# Side-chain swaps in a minibinder against NAD(P)H dehydrogenase (quinone)

The starting design is a 90-residue minibinder that lays its second strand alongside an N-terminal stretch of NAD(P)H dehydrogenase (quinone) from Streptophyta.

Target sequence: MATHYQPKYLLYEQAPISLHPNPCSSPLPRAAGVPRSPIRPPRSSEPSPMAVKVYVVYYSMYGHVGKLAEQIKIGASSVEGVEVKIWMVPETLSEEVLGKMGAPPKPDLPVITPQELAEADGILFGFPTRFGMMAAQMKAFFDATGGLWREQSLAGKPAGIFFSTGTQGGGQETTPLTAITQLTHHGMVFVPVGYTFGAKLFGMDQVQGGSPYGAGTFAADGSRWPSEVELEHALHQGKYFAGIAKKLKGSA

Starting design: GDDDDENLKELRVKVYFFDKDAELVAIIRRTIYYNPKYYPELDYEDYNGYYTMIKPMTFEQLEELGIEVPDEVYEKVGKKGRIVVELIYQ

Predicted starting complex, target first:
Amino acid sequence: MATHYQPKYLLYEQAPISLHPNPCSSPLPRAAGVPRSPIRPPRSSEPSPMAVKVYVVYYSMYGHVGKLAEQIKIGASSVEGVEVKIWMVPETLSEEVLGKMGAPPKPDLPVITPQELAEADGILFGFPTRFGMMAAQMKAFFDATGGLWREQSLAGKPAGIFFSTGTQGGGQETTPLTAITQLTHHGMVFVPVGYTFGAKLFGMDQVQGGSPYGAGTFAADGSRWPSEVELEHALHQGKYFAGIAKKLKGSA
Amino acid sequence: GDDDDENLKELRVKVYFFDKDAELVAIIRRTIYYNPKYYPELDYEDYNGYYTMIKPMTFEQLEELGIEVPDEVYEKVGKKGRIVVELIYQ
Repeated sequence: MATHYQPKYLLYEQAPISLHPNPCSSPLPRAAGVPRSPIRPPRSSEPSPMAVKVYVVYYSMYGHVGKLAEQIKIGASSVEGVEVKIWMVPETLSEEVLGKMGAPPKPDLPVITPQELAEADGILFGFPTRFGMMAAQMKAFFDATGGLWREQSLAGKPAGIFFSTGTQGGGQETTPLTAITQLTHHGMVFVPVGYTFGAKLFGMDQVQGGSPYGAGTFAADGSRWPSEVELEHALHQGKYFAGIAKKLKGSA
Repeated sequence: GDDDDENLKELRVKVYFFDKDAELVAIIRRTIYYNPKYYPELDYEDYNGYYTMIKPMTFEQLEELGIEVPDEVYEKVGKKGRIVVELIYQ
């Protein structure tokens, strides 16, 4: 509606410095040494007057996918002009069953409806694997999107995927690969991460989830939490995806 | 680069500060020059030079990078907030 962006954060530009572990050197060249005054975000005179809405929509029973989602939100929020919101999909299991499975309480996050999904300019979907594909809770959510399909409400929107498996061979690629069918039937544009994360994606010195399809982690029996590199990959995916979403909206 | 600081490399740093609700409260930008002889942990070049890295950091790690965090930002982030750093290698 109003195109004016009301900035909610402070921007600081600090003068360049040289790090000096040994004071025997000459003085720092051009180091101002004193932080400048806070700089407000750029005024809304730019060509994109409205924020790009990115939704991170996930299911997580034990919290592993939730940890990835948090990093994805942080990374996507780093892109100027992008607003990010995290949503859970509805749970399908009873409180009694969740209790028997040892599931922790759900985080204090909103639960999305299909109607709310259409509000986004881009969507990152996250879920654990069950038998090589997305968990039933996410599939049930997609099963409720028939109205969006009839109206073509998601067509042309970029979408990405992030996930967890129990084991290394438990579906790190089959899970996103099978999930792309849902995006395809809605006419969405799948946005892979590819190799944009760089050299850390090629590491062979530790167990590492994720793939060119998206960020990922291994939960084992629930005891393994995302590693530093897996969290960095998720953070990168968020930033990369938000940049693509912004570019697509700006070209419309 | 100057006399005794040959081999200084440029690292552009952009720090994002989030509160406990993952809302962005501040951004700090600073260019840092470092000698990779003394800071090998900052000297990252794997695929032909230019590279951008995004990673979480603590306030203590920011101080070690020479980032000066205003009290207002520290208060808004608190103990449960998060700090994310974008490192842009030349």

Binder residues Val25 to Tyr33 form a ladder of backbone hydrogen bonds with target Leu10 to Leu19. The binder's sheet also meets the target's helices: Phe18 and Val84 rest on target Ile74, and Ile54 on target Leu235 and Lys239.

Every structure and outcome here reflects how a prediction model sees the interface, with nothing measured in a lab. Each variant is made from the incumbent, the best design so far, and compared with it.

## 1. Ile32 to Phe and Val84 to Ile

Swapping binder Ile32 to Phe and Val84 to Ile leaves predicted binding about unchanged. Phe32 adds target Ile17 to its Leu19 contact, but Ile84 trades target Ile74 and Leu235 for Ser77. Gains and losses may cancel, and the start remains the incumbent.

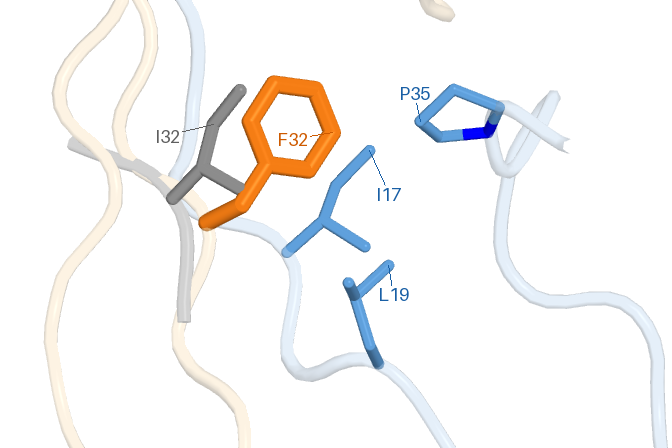
Binder Ile32 (gray, overlaid on the new pose) to Phe (orange), with target Ile17, Leu19 and Pro35 in blue. Throughout, dashed lines are the polar contacts of just the one model drawn; the description keeps to bonds found in a majority of the models.

## 2. Glu72 to Trp

Binder Glu72 to Trp is computed to be unfavorable. Glu72 lies against target Leu10, whereas the variant has no reliable placement. The bulky indole may fit poorly at this helix position.

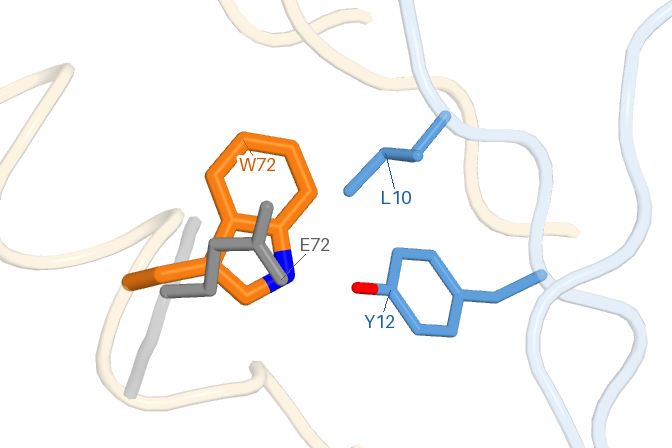
Binder Glu72 to Trp, overlaid on the earlier pose beside target Leu10 and Tyr12.

## 3. Ala22 to Trp

With binder Ala22 to Trp, predicted binding is essentially unchanged. The loop alanine only grazes target Lys73; tryptophan reaches target Glu70 and Ile74 and makes a backbone hydrogen bond to Lys73. The added contact brings no clear benefit, so the swap is dropped.

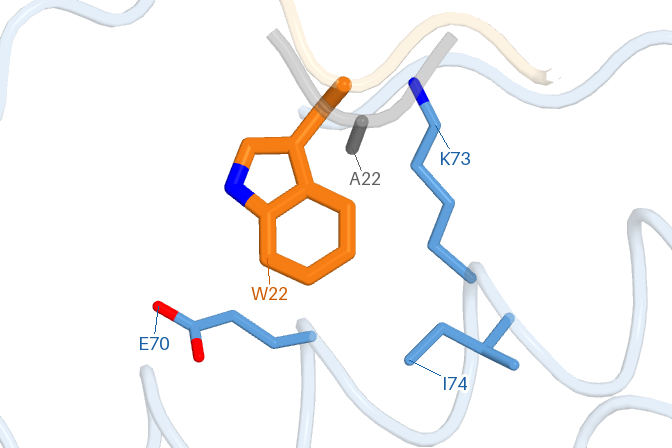
Binder Ala22 to Trp, with target Glu70, Lys73 and Ile74.

## 4. Ile54 to Tyr

Changing binder Ile54 to Tyr is computed to be roughly neutral. Tyrosine gives up target Leu235 and Lys239 without finding a steady partner, and binder Val84 leaves target Ile74. The contacts do not explain why this is tolerated.

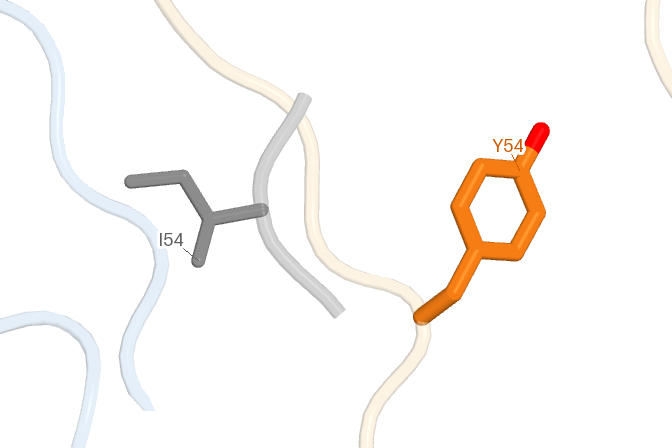
Binder Ile54 to Tyr, with the old binder overlaid on the new pose and no target residue close enough to draw.

## 5. Phe18 to Lys and Glu68 to Tyr

Together, binder Phe18 to Lys and Glu68 to Tyr reduce predicted binding, leaving the pose uncertain. In the incumbent, Phe18 covers target Ile74 and Ser77, while Glu68's backbone bonds to target Gln14. Putting a charge on a hydrophobic patch is a plausible cost, though either swap could be responsible.

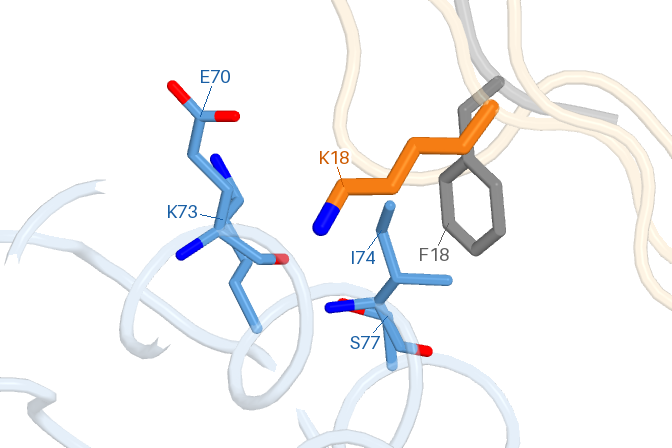
Binder Phe18 to Lys on the earlier pose, with target Glu70, Lys73, Ile74 and Ser77.

## 6. Asp2 to Arg and Tyr33 to Gln

The binder pair Asp2 to Arg and Tyr33 to Gln is computed to be unfavorable, and no dependable complex emerges. Asp2 has no steady partner, while Tyr33 sits in the paired strand against target Pro16 and Ser18. Losing that ring seems the likelier cause, but it is not tested alone.

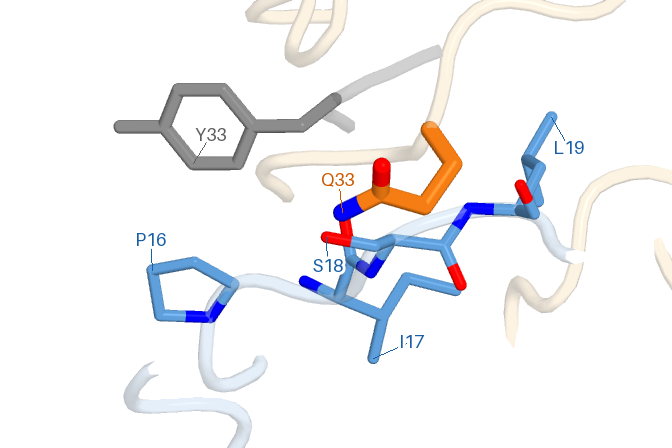
Binder Tyr33 to Gln on the earlier pose, along target Pro16 to Leu19.

## 7. Tyr38 to Val and Gly66 to Trp

After binder Tyr38 to Val and Gly66 to Trp, predicted binding is reduced and the docking is unresolved. Valine may be too short to replace tyrosine against target Pro21. Alternatively, tryptophan may crowd a loop where glycine just brushes target Gln14, Ile17 and Leu19.

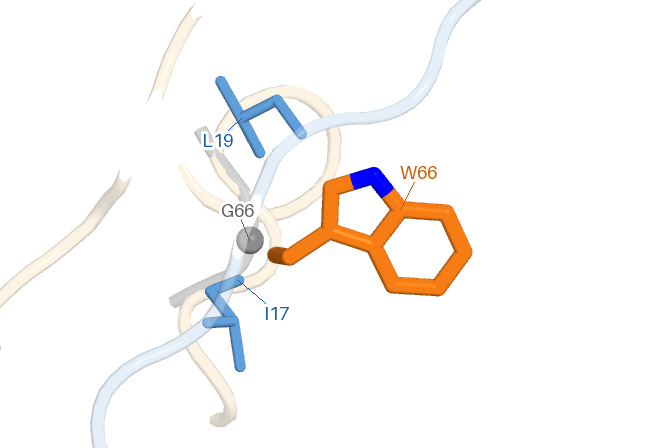
Binder Gly66 to Trp on the earlier pose, near target Ile17 and Leu19.

## 8. Val25 to Leu and Ile32 to Val

Binder Val25 to Leu with Ile32 to Val leaves predicted binding much the same, so the start stays. Position 25 keeps its bond to target Leu10, which uses only backbone atoms. Val32 touches target Ile17 and Leu19 just as phenylalanine does, suggesting latitude in size there.

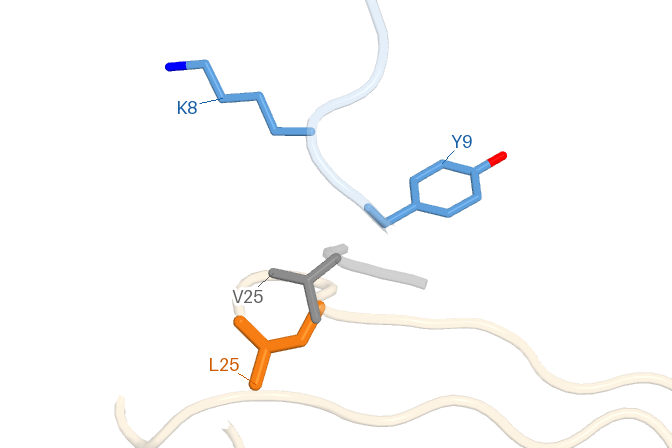
Binder Val25 to Leu, with target Lys8 and Tyr9.

## 9. Tyr38 to Leu and Met53 to Glu

With binder Tyr38 to Leu and Met53 to Glu, predicted binding is improved, and this variant becomes the incumbent. Leu38 still meets target Pro21, and position 53 has no steady partner before or after, so local contacts do not explain the gain. The pose shifts, however, bringing binder Ile32 onto target Ile17, binder Ile54 onto target Lys73 and binder Arg82 onto target Glu80.

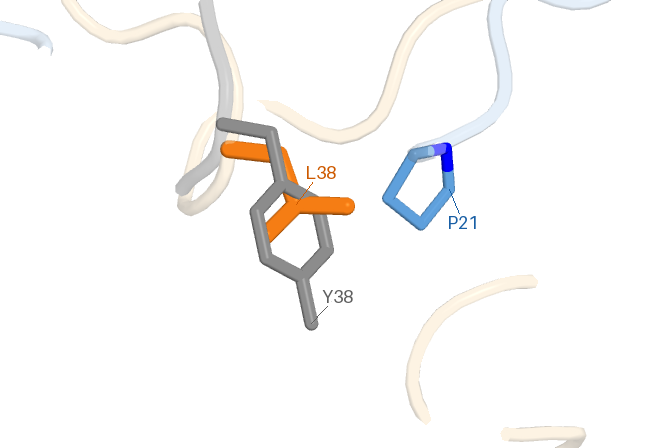
Binder Tyr38 to Leu beside target Pro21, with the old binder overlaid on the new pose.

## 10. Ala22 to Gly and Arg30 to Ile

Binder Ala22 to Gly plus Arg30 to Ile sharply reduces predicted binding, with no trustworthy pose. In the incumbent, Ala22 nestles against target Ser78 and Val79, while Arg30 lies along target Gln14 and Ile17 and bonds to the Ala15 backbone. Glycine may loosen the loop, and isoleucine's side chain cannot donate that hydrogen bond; either could matter.

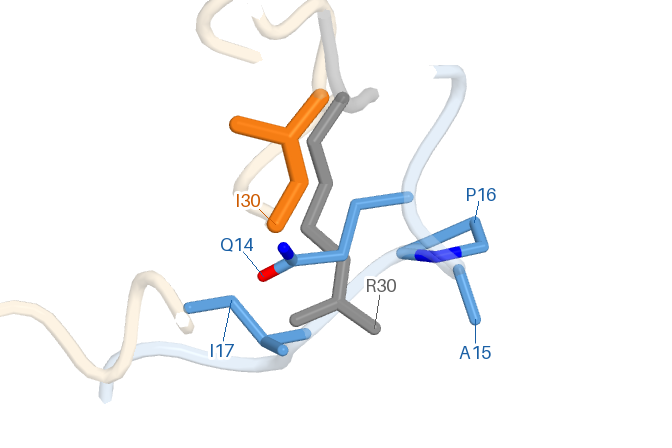
Binder Arg30 to Ile, with target Gln14, Ala15, Pro16 and Ile17.

## 11. Ala22 to Trp and Lys76 to Trp

Combining binder Ala22 to Trp and Lys76 to Trp is computed to be strongly unfavorable. Position 76 stays on target Leu10, but position 22 moves from target Ser78, Val79 and Lys239 to Glu70 and Lys73. Binder Tyr16 loses target Ile74 and Leu235, and binder Phe18 loses target Ser78. Trp22, neutral in the starting design, may suit this incumbent's pose less well, although Trp76 could also contribute.

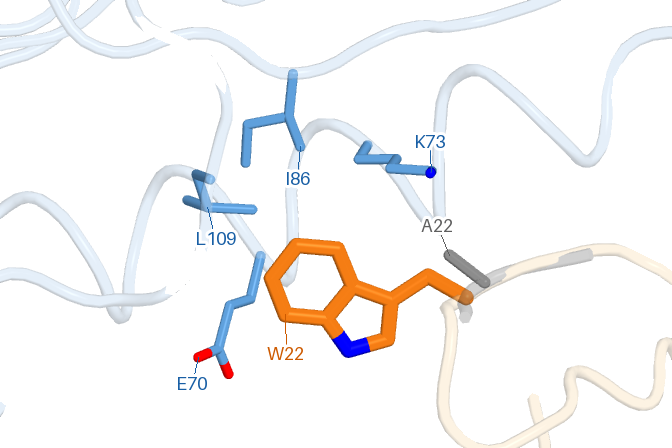
Binder Ala22 to Trp near target Glu70, Lys73, Ile86 and Leu109, with the old binder overlaid on the new pose.

## 12. Phe18 to Ala

Binder Phe18 to Ala greatly reduces predicted binding, and the binder can no longer be placed with confidence. A methyl group probably cannot fill the space the ring occupies against target Ile74 and Ser78. This single swap isolates Phe18's importance.

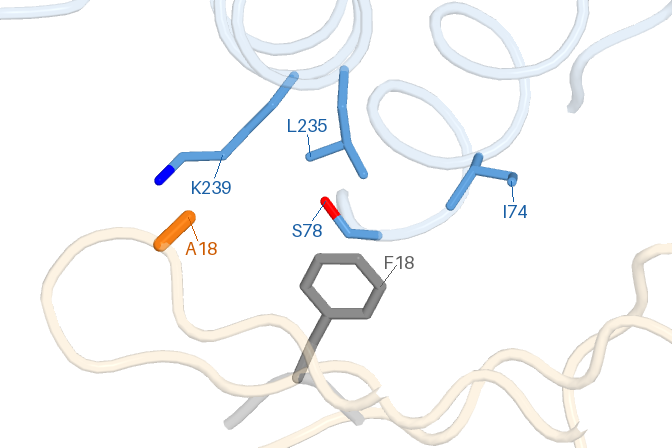
Binder Phe18 to Ala on the earlier pose, with target Ile74, Ser78, Leu235 and Lys239.

## 13. Ile54 to Asp and Pro70 to Trp

Swapping binder Ile54 to Asp and Pro70 to Trp is computed to be unfavorable. Ile54 rests on target Glu70, Lys73 and Ile74, whereas aspartate ends up near target Glu83. Lost packing and charge repulsion are plausible costs. Position 70 keeps target Tyr12, but the tryptophan cannot be ruled out.

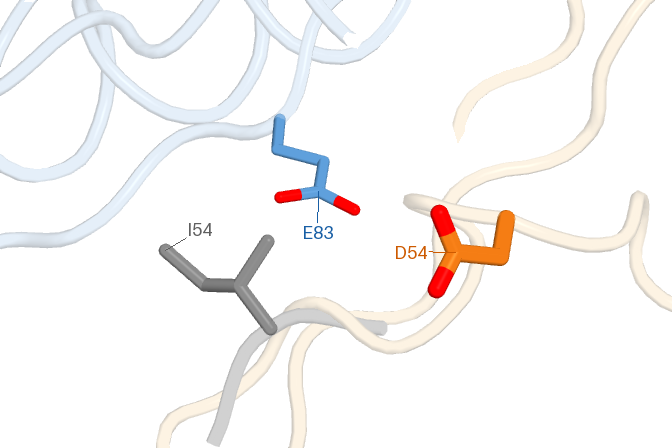
Binder Ile54 to Asp near target Glu83, with the old binder overlaid on the new pose.

## 14. Leu38 to Tyr and Lys76 to Arg

Binder Leu38 to Tyr and Lys76 to Arg improve predicted binding, and both carry forward. Position 38 regains its original residue and keeps target Pro21, while position 76 keeps target Leu10. The pose shifts and binder Glu72 loses a hydrogen bond to target Tyr12, so the contacts offer no clear reason for the gain.

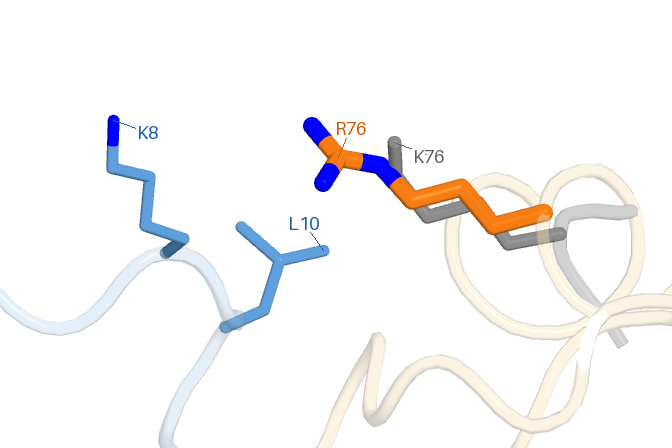
Binder Lys76 to Arg, with target Lys8 and Leu10.

## 15. Leu24 to Ile and Leu42 to Trp

For binder Leu24 to Ile with Leu42 to Trp, predicted binding is about unchanged. Ile24 keeps target Tyr9 and adds Leu235, while Trp42 exchanges target Val34 for Leu19, Pro38 and Ile39. Broader contact again brings no clear advantage, and neither swap is kept.

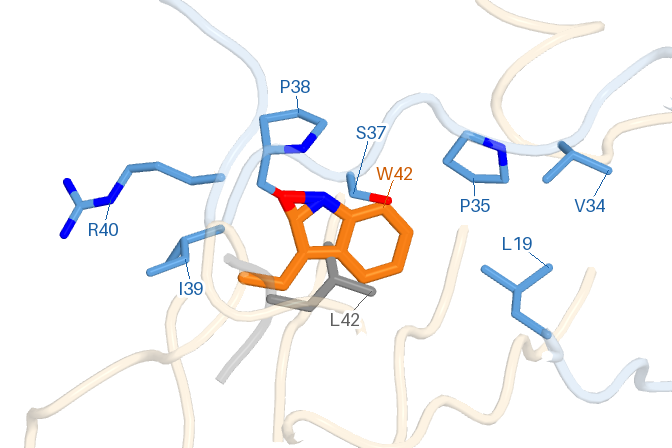
Binder Leu42 to Trp, with target residues including Leu19, Val34, Pro38 and Ile39.

## 16. Glu86 to Gln

Binder Glu86 to Gln is computed to be favorable and joins the incumbent. The glutamate sits close to target Glu70, a like charge. Glutamine keeps the contact with target Ile74 and hydrogen-bonds to Glu70, probably turning repulsion into attraction. Binder Tyr50 also gains hydrogen bonds to target Lys67 and Glu70, and binder Arg29 a salt bridge to target Glu228.

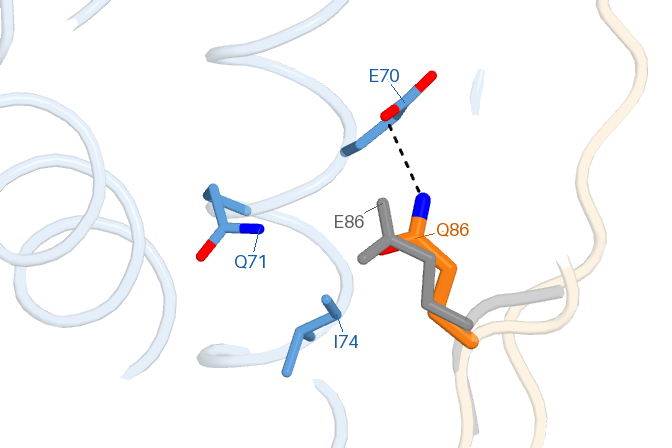
Binder Glu86 to Gln, with target Glu70, Gln71 and Ile74.

## 17. Arg29 to Phe and Glu68 to Asn

With binder Arg29 to Phe and Glu68 to Asn, predicted binding is reduced. Both positions keep their backbone hydrogen bonds, but Phe29, despite touching target Leu11, cannot replace the salt bridges to target Glu13 and Glu228. That loss is the likelier cause, though the swaps are not separated.

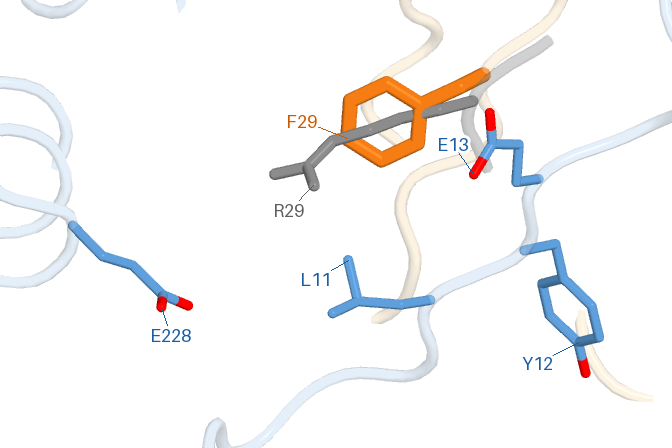
Binder Arg29 to Phe, with target Leu11, Tyr12, Glu13 and Glu228.

## What this target wants from a binder

The best design is variant 16, which differs from the start by Met53 to Glu, Lys76 to Arg and Glu86 to Gln. Its predicted binding is greatly improved, and its interface is modelled with confidence.

Final design: GDDDDENLKELRVKVYFFDKDAELVAIIRRTIYYNPKYYPELDYEDYNGYYTEIKPMTFEQLEELGIEVPDEVYERVGKKGRIVVQLIYQ

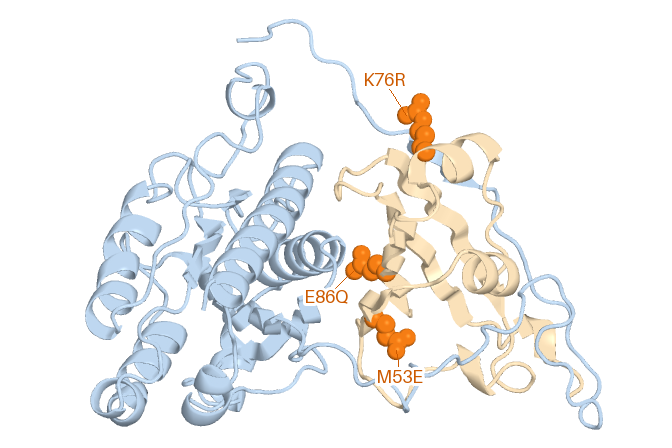
The final complex, with the target pale blue, the binder pale orange and side chains that differ from the start as orange spheres.

The predictions favor a binder strand, residues 25 to 33, paired with target Leu10 to Leu19. Paired swaps suggest keeping Arg29 for the target's glutamates, Arg30 as a hydrogen bond donor and an aromatic at 33. Binder positions 25 and 32 appear to tolerate other hydrophobic residues. Around the strand, binder Tyr38 and Arg76 are favored together, while Glu53's own contribution is unknown.

Against the target's helices, the predictions favor a large hydrophobic ring at binder position 18 over target Ile74, and a neutral amide at binder position 86 beside target Glu70. Single swaps support both.

They disfavor shrinking binder Phe18, placing acidic side chains near target glutamates and putting tryptophan at binder position 72. Bulk alone is a poor guide: no variant that adds a tryptophan improves predicted binding.